Target, cytochrome c oxidase assembly factor 5 from Galdieria: MGKSCKGLFDELVRCLSNSDCVKNHPDRKTALKDCAKSNGSDVSDYCKGVRDSYYKCRRAAFDMRKRISGVPGY

Starting binder, an antibody Fv: VH: EVQLVESGGGLVQPGGSLRLSCAASGFTFSFAFIHWVRQAPGKGLEWVAYIFKPIDLISYADSVKGRFTISADTSKNTAYLQMNSLRAEDTAVYYCARSELGFSGDDSFDFYQDLDYWGQGTLVTVSS VL: DIQMTQSPSSLSASVGDRVTITCRASQSVSNKLAWYQQKPGKAPKLLIYSNSNLASGVPSRFSGSRSGTDFTLTISSLQPEDFATYYCQQNYSSEVTFGQGTKVEIK

Structure prediction before any mutation:
Amino acid sequence: MGKSCKGLFDELVRCLSNSDCVKNHPDRKTALKDCAKSNGSDVSDYCKGVRDSYYKCRRAAFDMRKRISGVPGY
Amino acid sequence: EVQLVESGGGLVQPGGSLRLSCAASGFTFSFAFIHWVRQAPGKGLEWVAYIFKPIDLISYADSVKGRFTISADTSKNTAYLQMNSLRAEDTAVYYCARSELGFSGDDSFDFYQDLDYWGQGTLVTVSS
Amino acid sequence: DIQMTQSPSSLSASVGDRVTITCRASQSVSNKLAWYQQKPGKAPKLLIYSNSNLASGVPSRFSGSRSGTDFTLTISSLQPEDFATYYCQQNYSSEVTFGQGTKVEIK
Repeated sequence: MGKSCKGLFDELVRCLSNSDCVKNHPDRKTALKDCAKSNGSDVSDYCKGVRDSYYKCRRAAFDMRKRISGVPGY
Repeated sequence: EVQLVESGGGLVQPGGSLRLSCAASGFTFSFAFIHWVRQAPGKGLEWVAYIFKPIDLISYADSVKGRFTISADTSKNTAYLQMNSLRAEDTAVYYCARSELGFSGDDSFDFYQDLDYWGQGTLVTVSS
Repeated sequence: DIQMTQSPSSLSASVGDRVTITCRASQSVSNKLAWYQQKPGKAPKLLIYSNSNLASGVPSRFSGSRSGTDFTLTISSLQPEDFATYYCQQNYSSEVTFGQGTKVEIK
């Protein structure tokens, strides 16, 4: 994981874990994965904003690795 | 600095019980998977269990299901492995290790993570 | 369970040699494969995650690659500190599994 994105990732895990989507999800093993994709009201607008910020941070970190190494990271 | 310190190992008779602790520091415990991985003398690594406390996601290896229980106390930043009905084949060094949720390059979380930090291990010996 | 089969179980090599270690998964694990290095009396250390990404502080002589369910760890020029046992690990399924290990010894 990139250090620069860690705070956003931690907040995303926190807000998704407290969401109605995760709390009502039928399968704990897939709850975070499925709810991270949700565009419904079962995930707050705040949490969707955190998700978008994390993905932007992650993409920026990926682009820097690609420019330096030429190999996609994660 | 991330650290994991195991404790609670020792000598125990077959059929006995033992509780291992994994005290964590240097990271937000409530955002990580904590794993137990064991290694019998002269043998390879065997994964035992993990816990992801934020949603109480727990998994066990088949060899320990029904006998071992993993738990965590986030206020103490500590994970536990309660081992019951111990057998000689449970003799091993027990490591705790951390992983975080991964990001595979698409927009998905992965529940299965690389073990990026390990403790020093604690020896459990099950013998008469 | 997803079985991880490493080969060889051991090898002998000289400093400067190119070393390859293979790990085969019994079914697809996507890129969810990691490599670990373990020296005697020490805990394992993460080398490579998600098949091909070097962990922090790992020298660039280590690399990982994939062909289907076959994964390869390569050490391009073996150094004295690389004599150790190496393990692959899948984390695709909810039950994590390791390969049996490959011991790299000095020739």

The site is a helical surface of the target, where hydrophobic and aromatic side chains sit among lysines and arginines. Binder residues carry H: for the heavy chain or L: for the light chain, numbered sequentially along each, and target residues have no prefix. All complexes here are modeled, and the outcomes are predictions drawn from them rather than measurements.

Each variant is made from the working design, the best so far, and compared with it. At first this is the starting binder, whose placement on the target is uncertain.

## Variant 1

Q: In what direction, if any, would H:D56N + H:F111V move predicted binding?

A: It stays about level. The edits remove a negative charge from CDR-H2 and an aromatic ring from CDR-H3. Neither design docks convincingly, so there are no reliable contacts to compare.

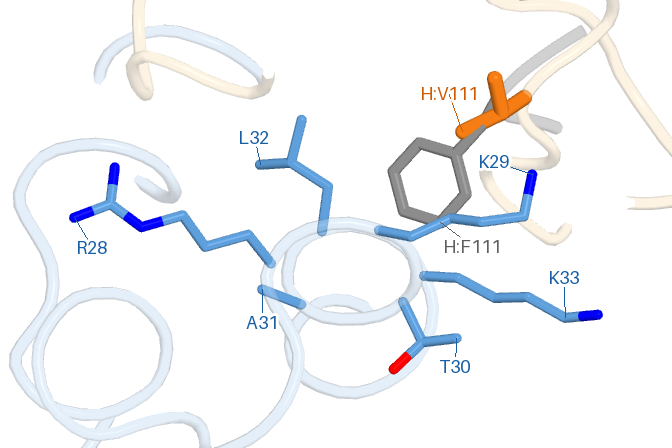
H:F111V near Lys29, Leu32 and Lys33, with the old side chain gray, the new one orange and target residues blue. These views use one predicted model apiece and draw its polar contacts as dashes; the text follows the consensus of the predictions, so the two can differ.

## Variant 2

Q: Would H:F52L + H:F109S bind more weakly or more strongly than the working design?

A: More weakly, by prediction. CDR-H2 and CDR-H3 each lose a ring. Reduced hydrophobic surface could matter, but the placement remains too uncertain to tell.

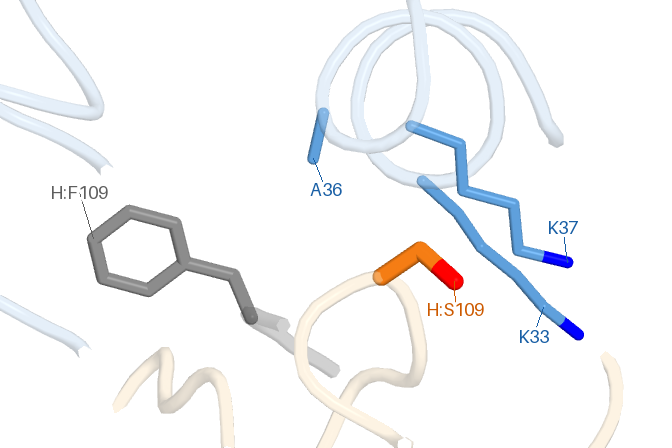
H:F109S near Lys33, Ala36 and Lys37, with the old binder laid onto the new pose.

## Variant 3

Q: If the working design acquires H:F31Y + H:F109Q, which way does binding move?

A: Downward, in the prediction. CDR-H1 gains a hydroxyl, and H:109 again turns polar. That position may prefer a nonpolar side chain, though both tests include a second edit and lack a dependable pose.

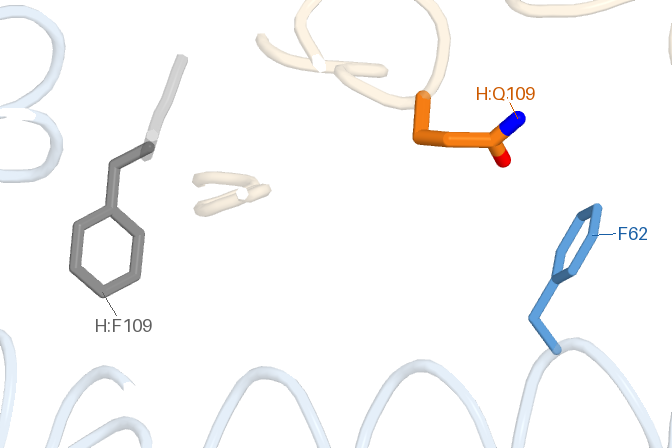
H:F109Q near Phe62, with the old binder laid onto the new pose.

## Variant 4

Q: Does H:F103W + H:F109I impair predicted binding?

A: No, it improves it, and a credible pose emerges. In CDR-H3, H:Trp103 rests against Tyr54, while H:Ile109 meets Phe9 and Ala36. A broad ring and a branched hydrocarbon plausibly suit this aromatic and nonpolar surface, although their contributions cannot be separated. This becomes the working design.

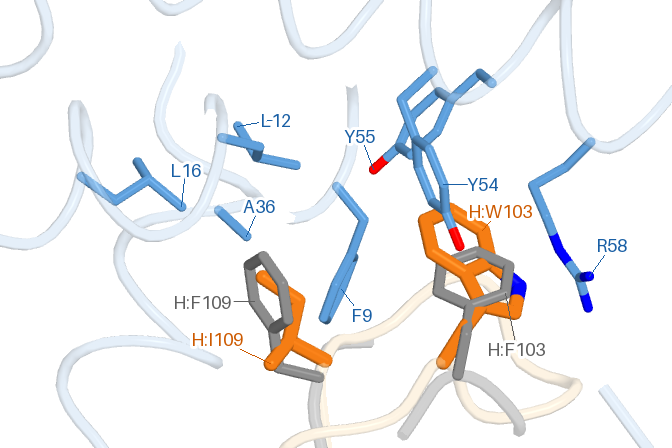
H:F103W + H:F109I among Phe9, Ala36, Tyr54 and neighboring residues.

## Variant 5

Q: Is the L:S94D version expected to be a better binder than the working design?

A: No, they are on par. L:Ser94 in CDR-L3 touches Lys29. Aspartate keeps that contact and adds a salt bridge, and the pose shifts. The cost of shedding water may offset the attraction between the charges. The edit is set aside.

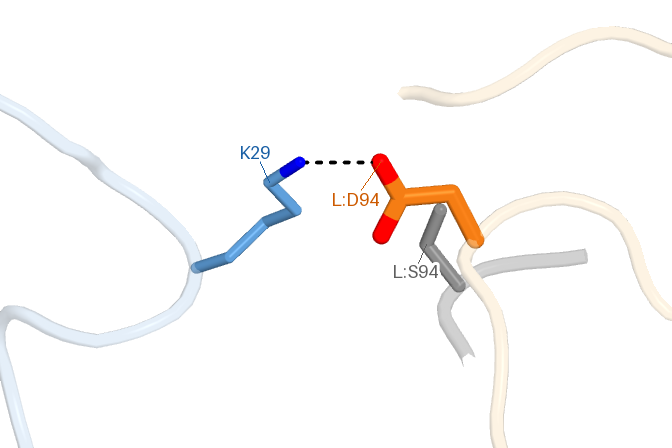
L:S94D beside Lys29.

## Variant 6

Q: Which way, if at all, does H:I55D + L:S56L move modeled binding?

A: Downward, and the pose becomes unreliable. In the working design, H:Ile55 of CDR-H2 lies against Ser17 and Leu32, with a backbone hydrogen bond to Arg28. L:Ser56 of CDR-L2 has no consistent contact. A charge placed beside Leu32 is therefore the likelier cause, though it is not tested alone.

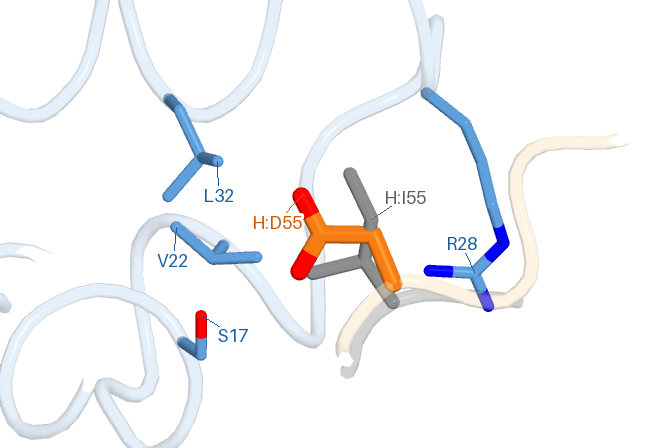
H:I55D near Ser17, Val22, Arg28 and Leu32, with the variant laid onto the earlier pose.

## Variant 7

Q: Would H:F31L bind more weakly or more strongly than the working design?

A: More strongly, the prediction says. Leucine touches the same residues as phenylalanine: Asp10, Val13 and Arg14. The pose shifts, H:Ser104 gains a backbone hydrogen bond to Arg58, and L:Tyr49 leaves Pro72. The smaller side chain may let the binder settle more comfortably against this helix. The working design takes on H:Leu31.

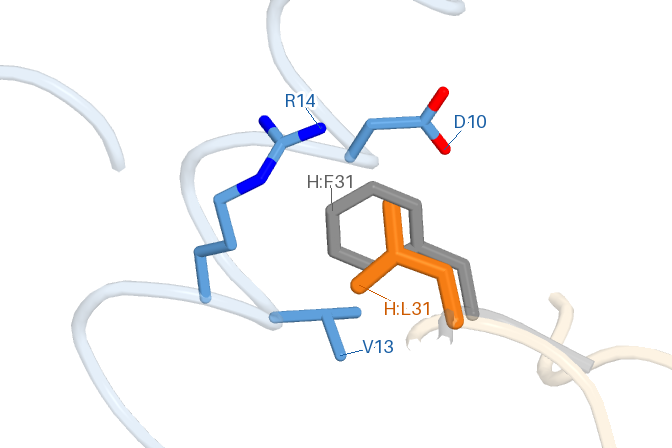
H:F31L against Asp10, Val13 and Arg14.

## Variant 8

Q: Suppose the working design acquires H:L31Y + H:S108G. Where does predicted binding go?

A: Down. Tyrosine keeps Asp10 and Val13 but loses Arg14. In CDR-H3, glycine gives up the serine's contact with Lys33, and the H:Ser104 bond to Arg58 also disappears. A poorer fit for the ring or a looser loop could be responsible.

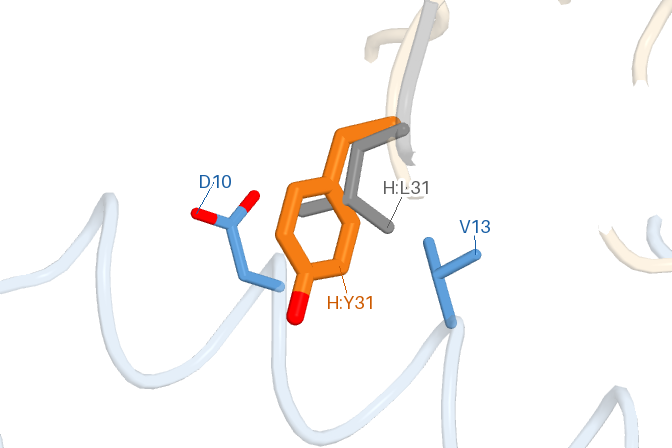
H:L31Y beside Asp10 and Val13, with the old binder laid onto the new pose.

## Variant 9

Q: Does H:L57I + H:F111W impair binding?

A: Yes, predicted binding is impaired. H:Ile57 in CDR-H2 meets Arg28 and Lys29, as leucine does. H:Trp111 retains the phenylalanine's contact with Lys29 and adds a hydrogen bond to its backbone, while H:Leu31 loses Arg14. The new bond is not enough to make the pair favorable.

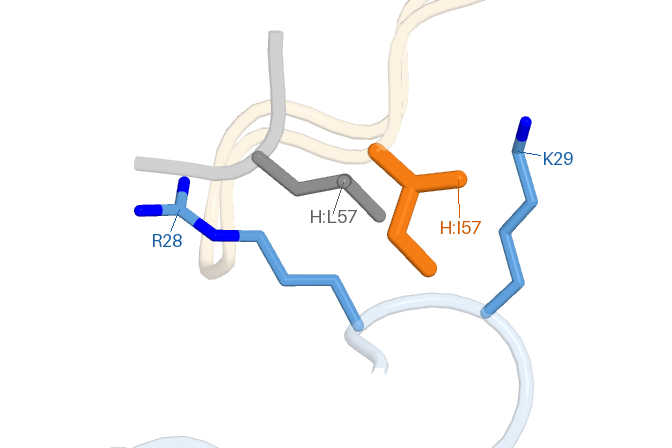
H:L57I beside Arg28 and Lys29.

## Variant 10

Q: Is the L:S94L version a better binder than the working design?

A: No, the two are predicted to be comparable. Leucine touches Lys29 as serine does, while H:Phe111 loses that residue and the H:Ser104 bond to Arg58 goes. With serine, aspartate and leucine faring alike, L:94 appears tolerant. Serine stays.

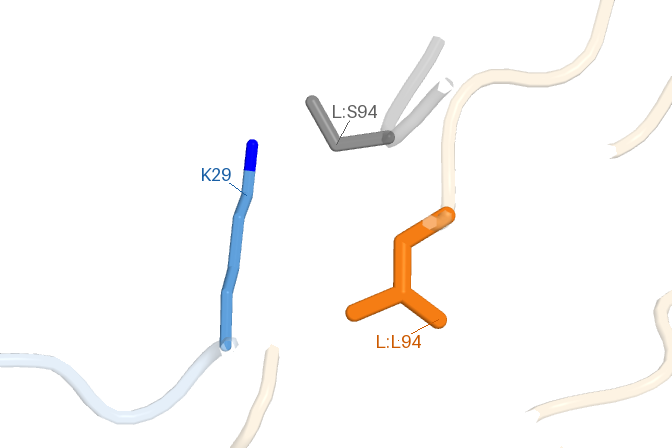
L:S94L beside Lys29, with the old binder laid onto the new pose.

## Variant 11

Q: In what direction, if any, does H:L57I alone move predicted binding?

A: Downward. The contacts with Arg28 and Lys29 persist, and H:Ile109 gains Leu32. The H:Ser104 bond is lost, but variant 10 loses it harmlessly, so the contacts offer no clear explanation. Isoleucine branches closer to the backbone and may fit less well here. This edit could also account for the decline in variant 9.

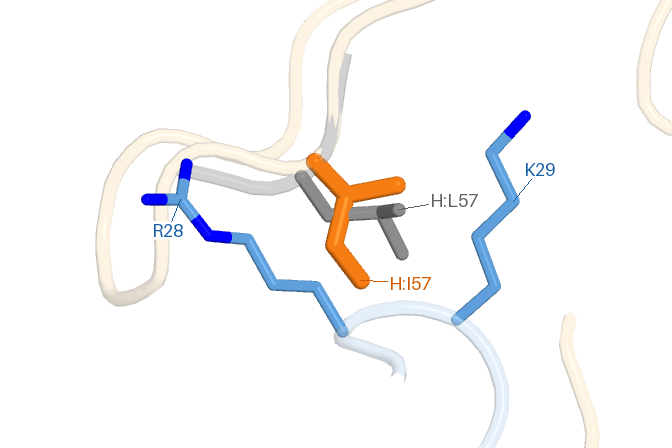
H:L57I against Arg28 and Lys29.

## Variant 12

Q: Would H:W103M + H:F111Q bind more weakly or more strongly than the working design?

A: Probably neither; predicted binding is roughly equal. H:Trp103 touches Phe9, Tyr54, Tyr55 and Arg58, and methionine keeps all but Tyr55. H:Gln111 trades the ring's contact with Lys29 for a hydrogen bond to its backbone. A flexible nonpolar chain seems a workable substitute at H:103, unless the two edits offset each other. Neither is kept.

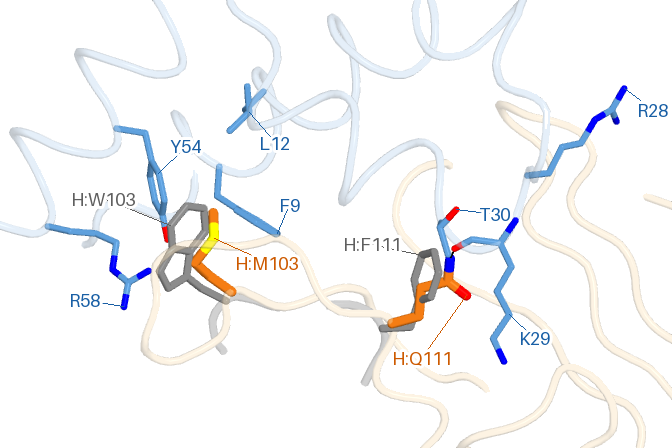
H:W103M + H:F111Q near Phe9, Lys29, Tyr54 and Arg58.

## Variant 13

Q: If the working design acquires H:L31F + H:I55P, which way does binding move?

A: Sharply downward in the prediction, with no trustworthy pose left. H:Phe31 reverses an earlier gain, yet variant 4 docks with it. Suspicion therefore also falls on proline, which constrains the CDR-H2 backbone and replaces an isoleucine touching Ser17, Val22 and Leu32.

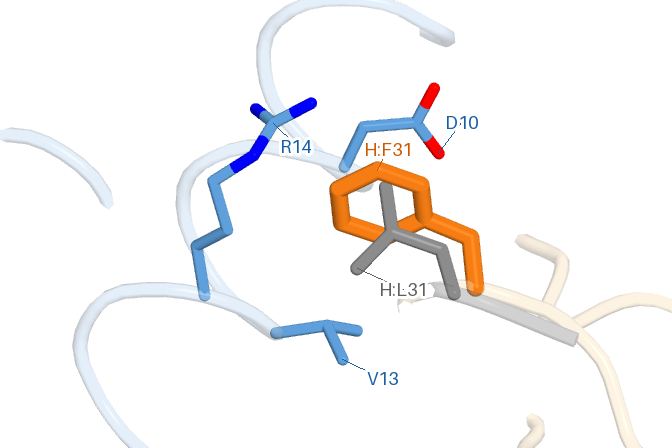
H:L31F near Asp10, Val13 and Arg14, with the variant laid onto the earlier pose.

## Variant 14

Q: Does H:W103E impair predicted binding?

A: Yes. Glutamate forms a salt bridge with Arg58 and a hydrogen bond with Tyr54, and H:Asp107 gains a backbone hydrogen bond to Tyr55. However, H:103 no longer reaches Phe9 or Tyr55. Since the methionine variant keeps Phe9 and holds level, nonpolar coverage here seems worth more than the added polar bonds.

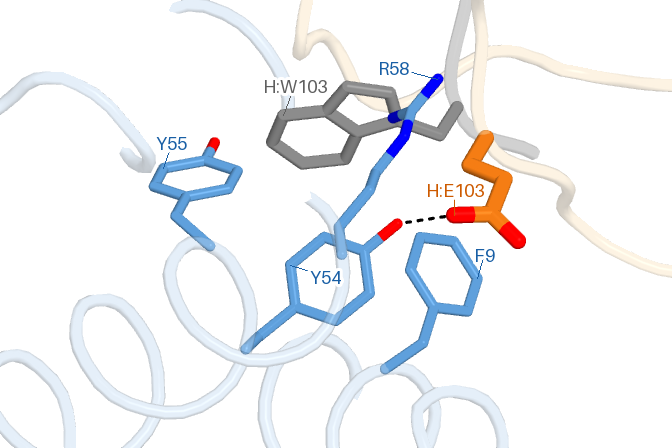
H:W103E among Phe9, Tyr54, Tyr55 and Arg58.

## Variant 15

Q: Is the H:L31E + H:P54Y version expected to be the better binder?

A: No, it is much poorer, and its placement becomes uncertain. Glutamate puts a negative charge where leucine meets Val13 and the acidic Asp10, albeit with Arg14 nearby. Tyrosine adds bulk to CDR-H2 where proline only grazes Ser17, and may alter the loop's shape. Either edit could disrupt the fit.

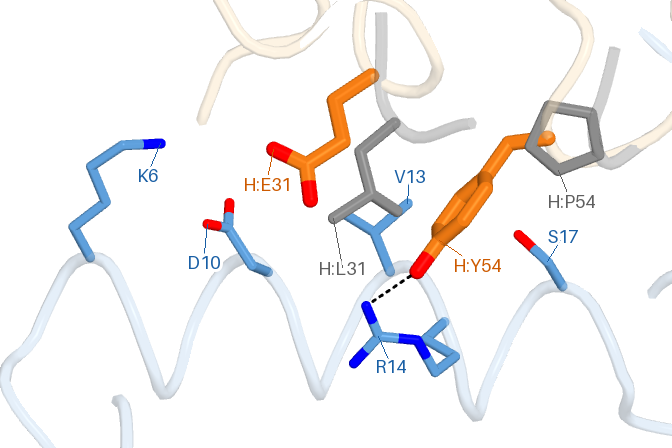
H:L31E + H:P54Y near Asp10, Val13, Arg14 and Ser17.

## Variant 16

Q: In what direction, if any, does H:L101W + H:F111L move predicted binding?

A: Upward, by a large margin. H:Leu101 in CDR-H3 touches Phe9 and Val13, and tryptophan extends that reach to Leu32. H:Ile109 also gains Leu32, while H:Phe52 and H:Ile55 lose it and the H:Ser104 bond goes. H:Leu111 only brushes Lys29, making less contact than phenylalanine. The tryptophan plausibly fills the hydrophobic patch more completely, though neither edit is tested alone. Both are kept.

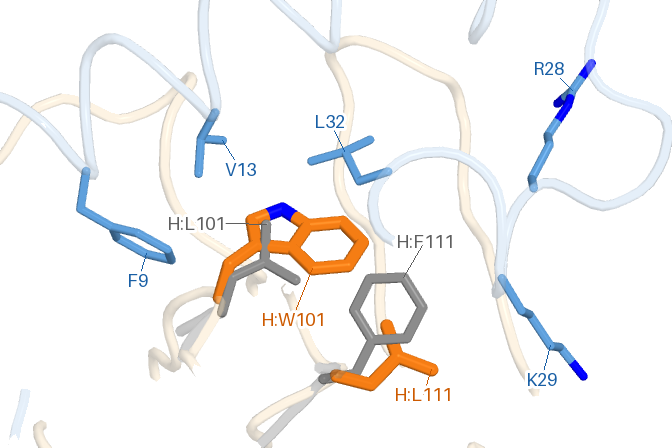
H:L101W + H:F111L near Phe9, Val13, Lys29 and Leu32.

## The resulting design

Variant 16 is the best overall, carrying H:F31L + H:L101W + H:F103W + H:F109I + H:F111L. It has a confidently modeled interface and is predicted to bind far better than the starting binder.

Its sequence: VH: EVQLVESGGGLVQPGGSLRLSCAASGFTFSLAFIHWVRQAPGKGLEWVAYIFKPIDLISYADSVKGRFTISADTSKNTAYLQMNSLRAEDTAVYYCARSEWGWSGDDSIDLYQDLDYWGQGTLVTVSS VL: DIQMTQSPSSLSASVGDRVTITCRASQSVSNKLAWYQQKPGKAPKLLIYSNSNLASGVPSRFSGSRSGTDFTLTISSLQPEDFATYYCQQNYSSEVTFGQGTKVEIK

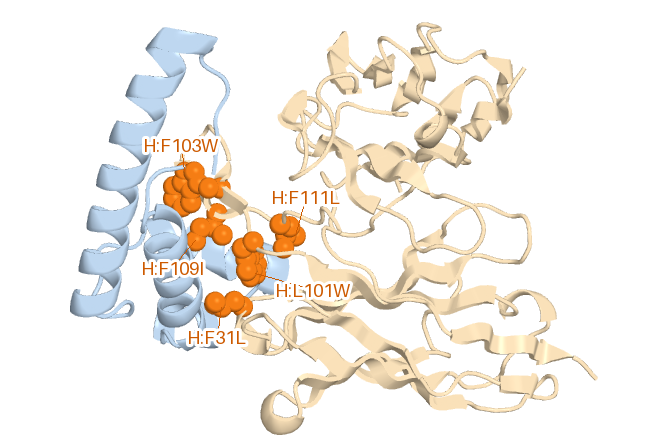
The whole final complex, with the target pale blue, the binder pale orange and side chains that differ from the start as orange spheres.

## What this target wants

The predictions favor a hydrophobic center supplied by CDR-H3. H:Trp101 covers Phe9, Val13 and Leu32, while H:Ile109 meets Leu12, Leu32 and Ala36. H:103 suits a large nonpolar side chain against Phe9, Tyr54, Tyr55 and Arg58, with tryptophan retained and methionine a possible alternative.

Around that center, they favor aliphatic side chains: leucine over phenylalanine at H:31 against Asp10, Val13 and Arg14, isoleucine at H:55 against Ser17 and Val22, and leucine over isoleucine at H:57 against Arg28 and Lys29. At the margins, H:Glu100 forms a salt bridge with Lys6, H:Asp56 makes a backbone hydrogen bond to Arg28, and H:Ser108 touches Lys33, though none is tested alone. L:94 and probably H:111, both near Lys29, allow more variety.

The predictions argue against trading nonpolar contact for charge, as with glutamate at H:103, even when a salt bridge results. On the weaker evidence of paired edits, they also discourage polar residues at H:109, tyrosine or glutamate at H:31, aspartate or proline at H:55, tyrosine at H:54 and glycine at H:108.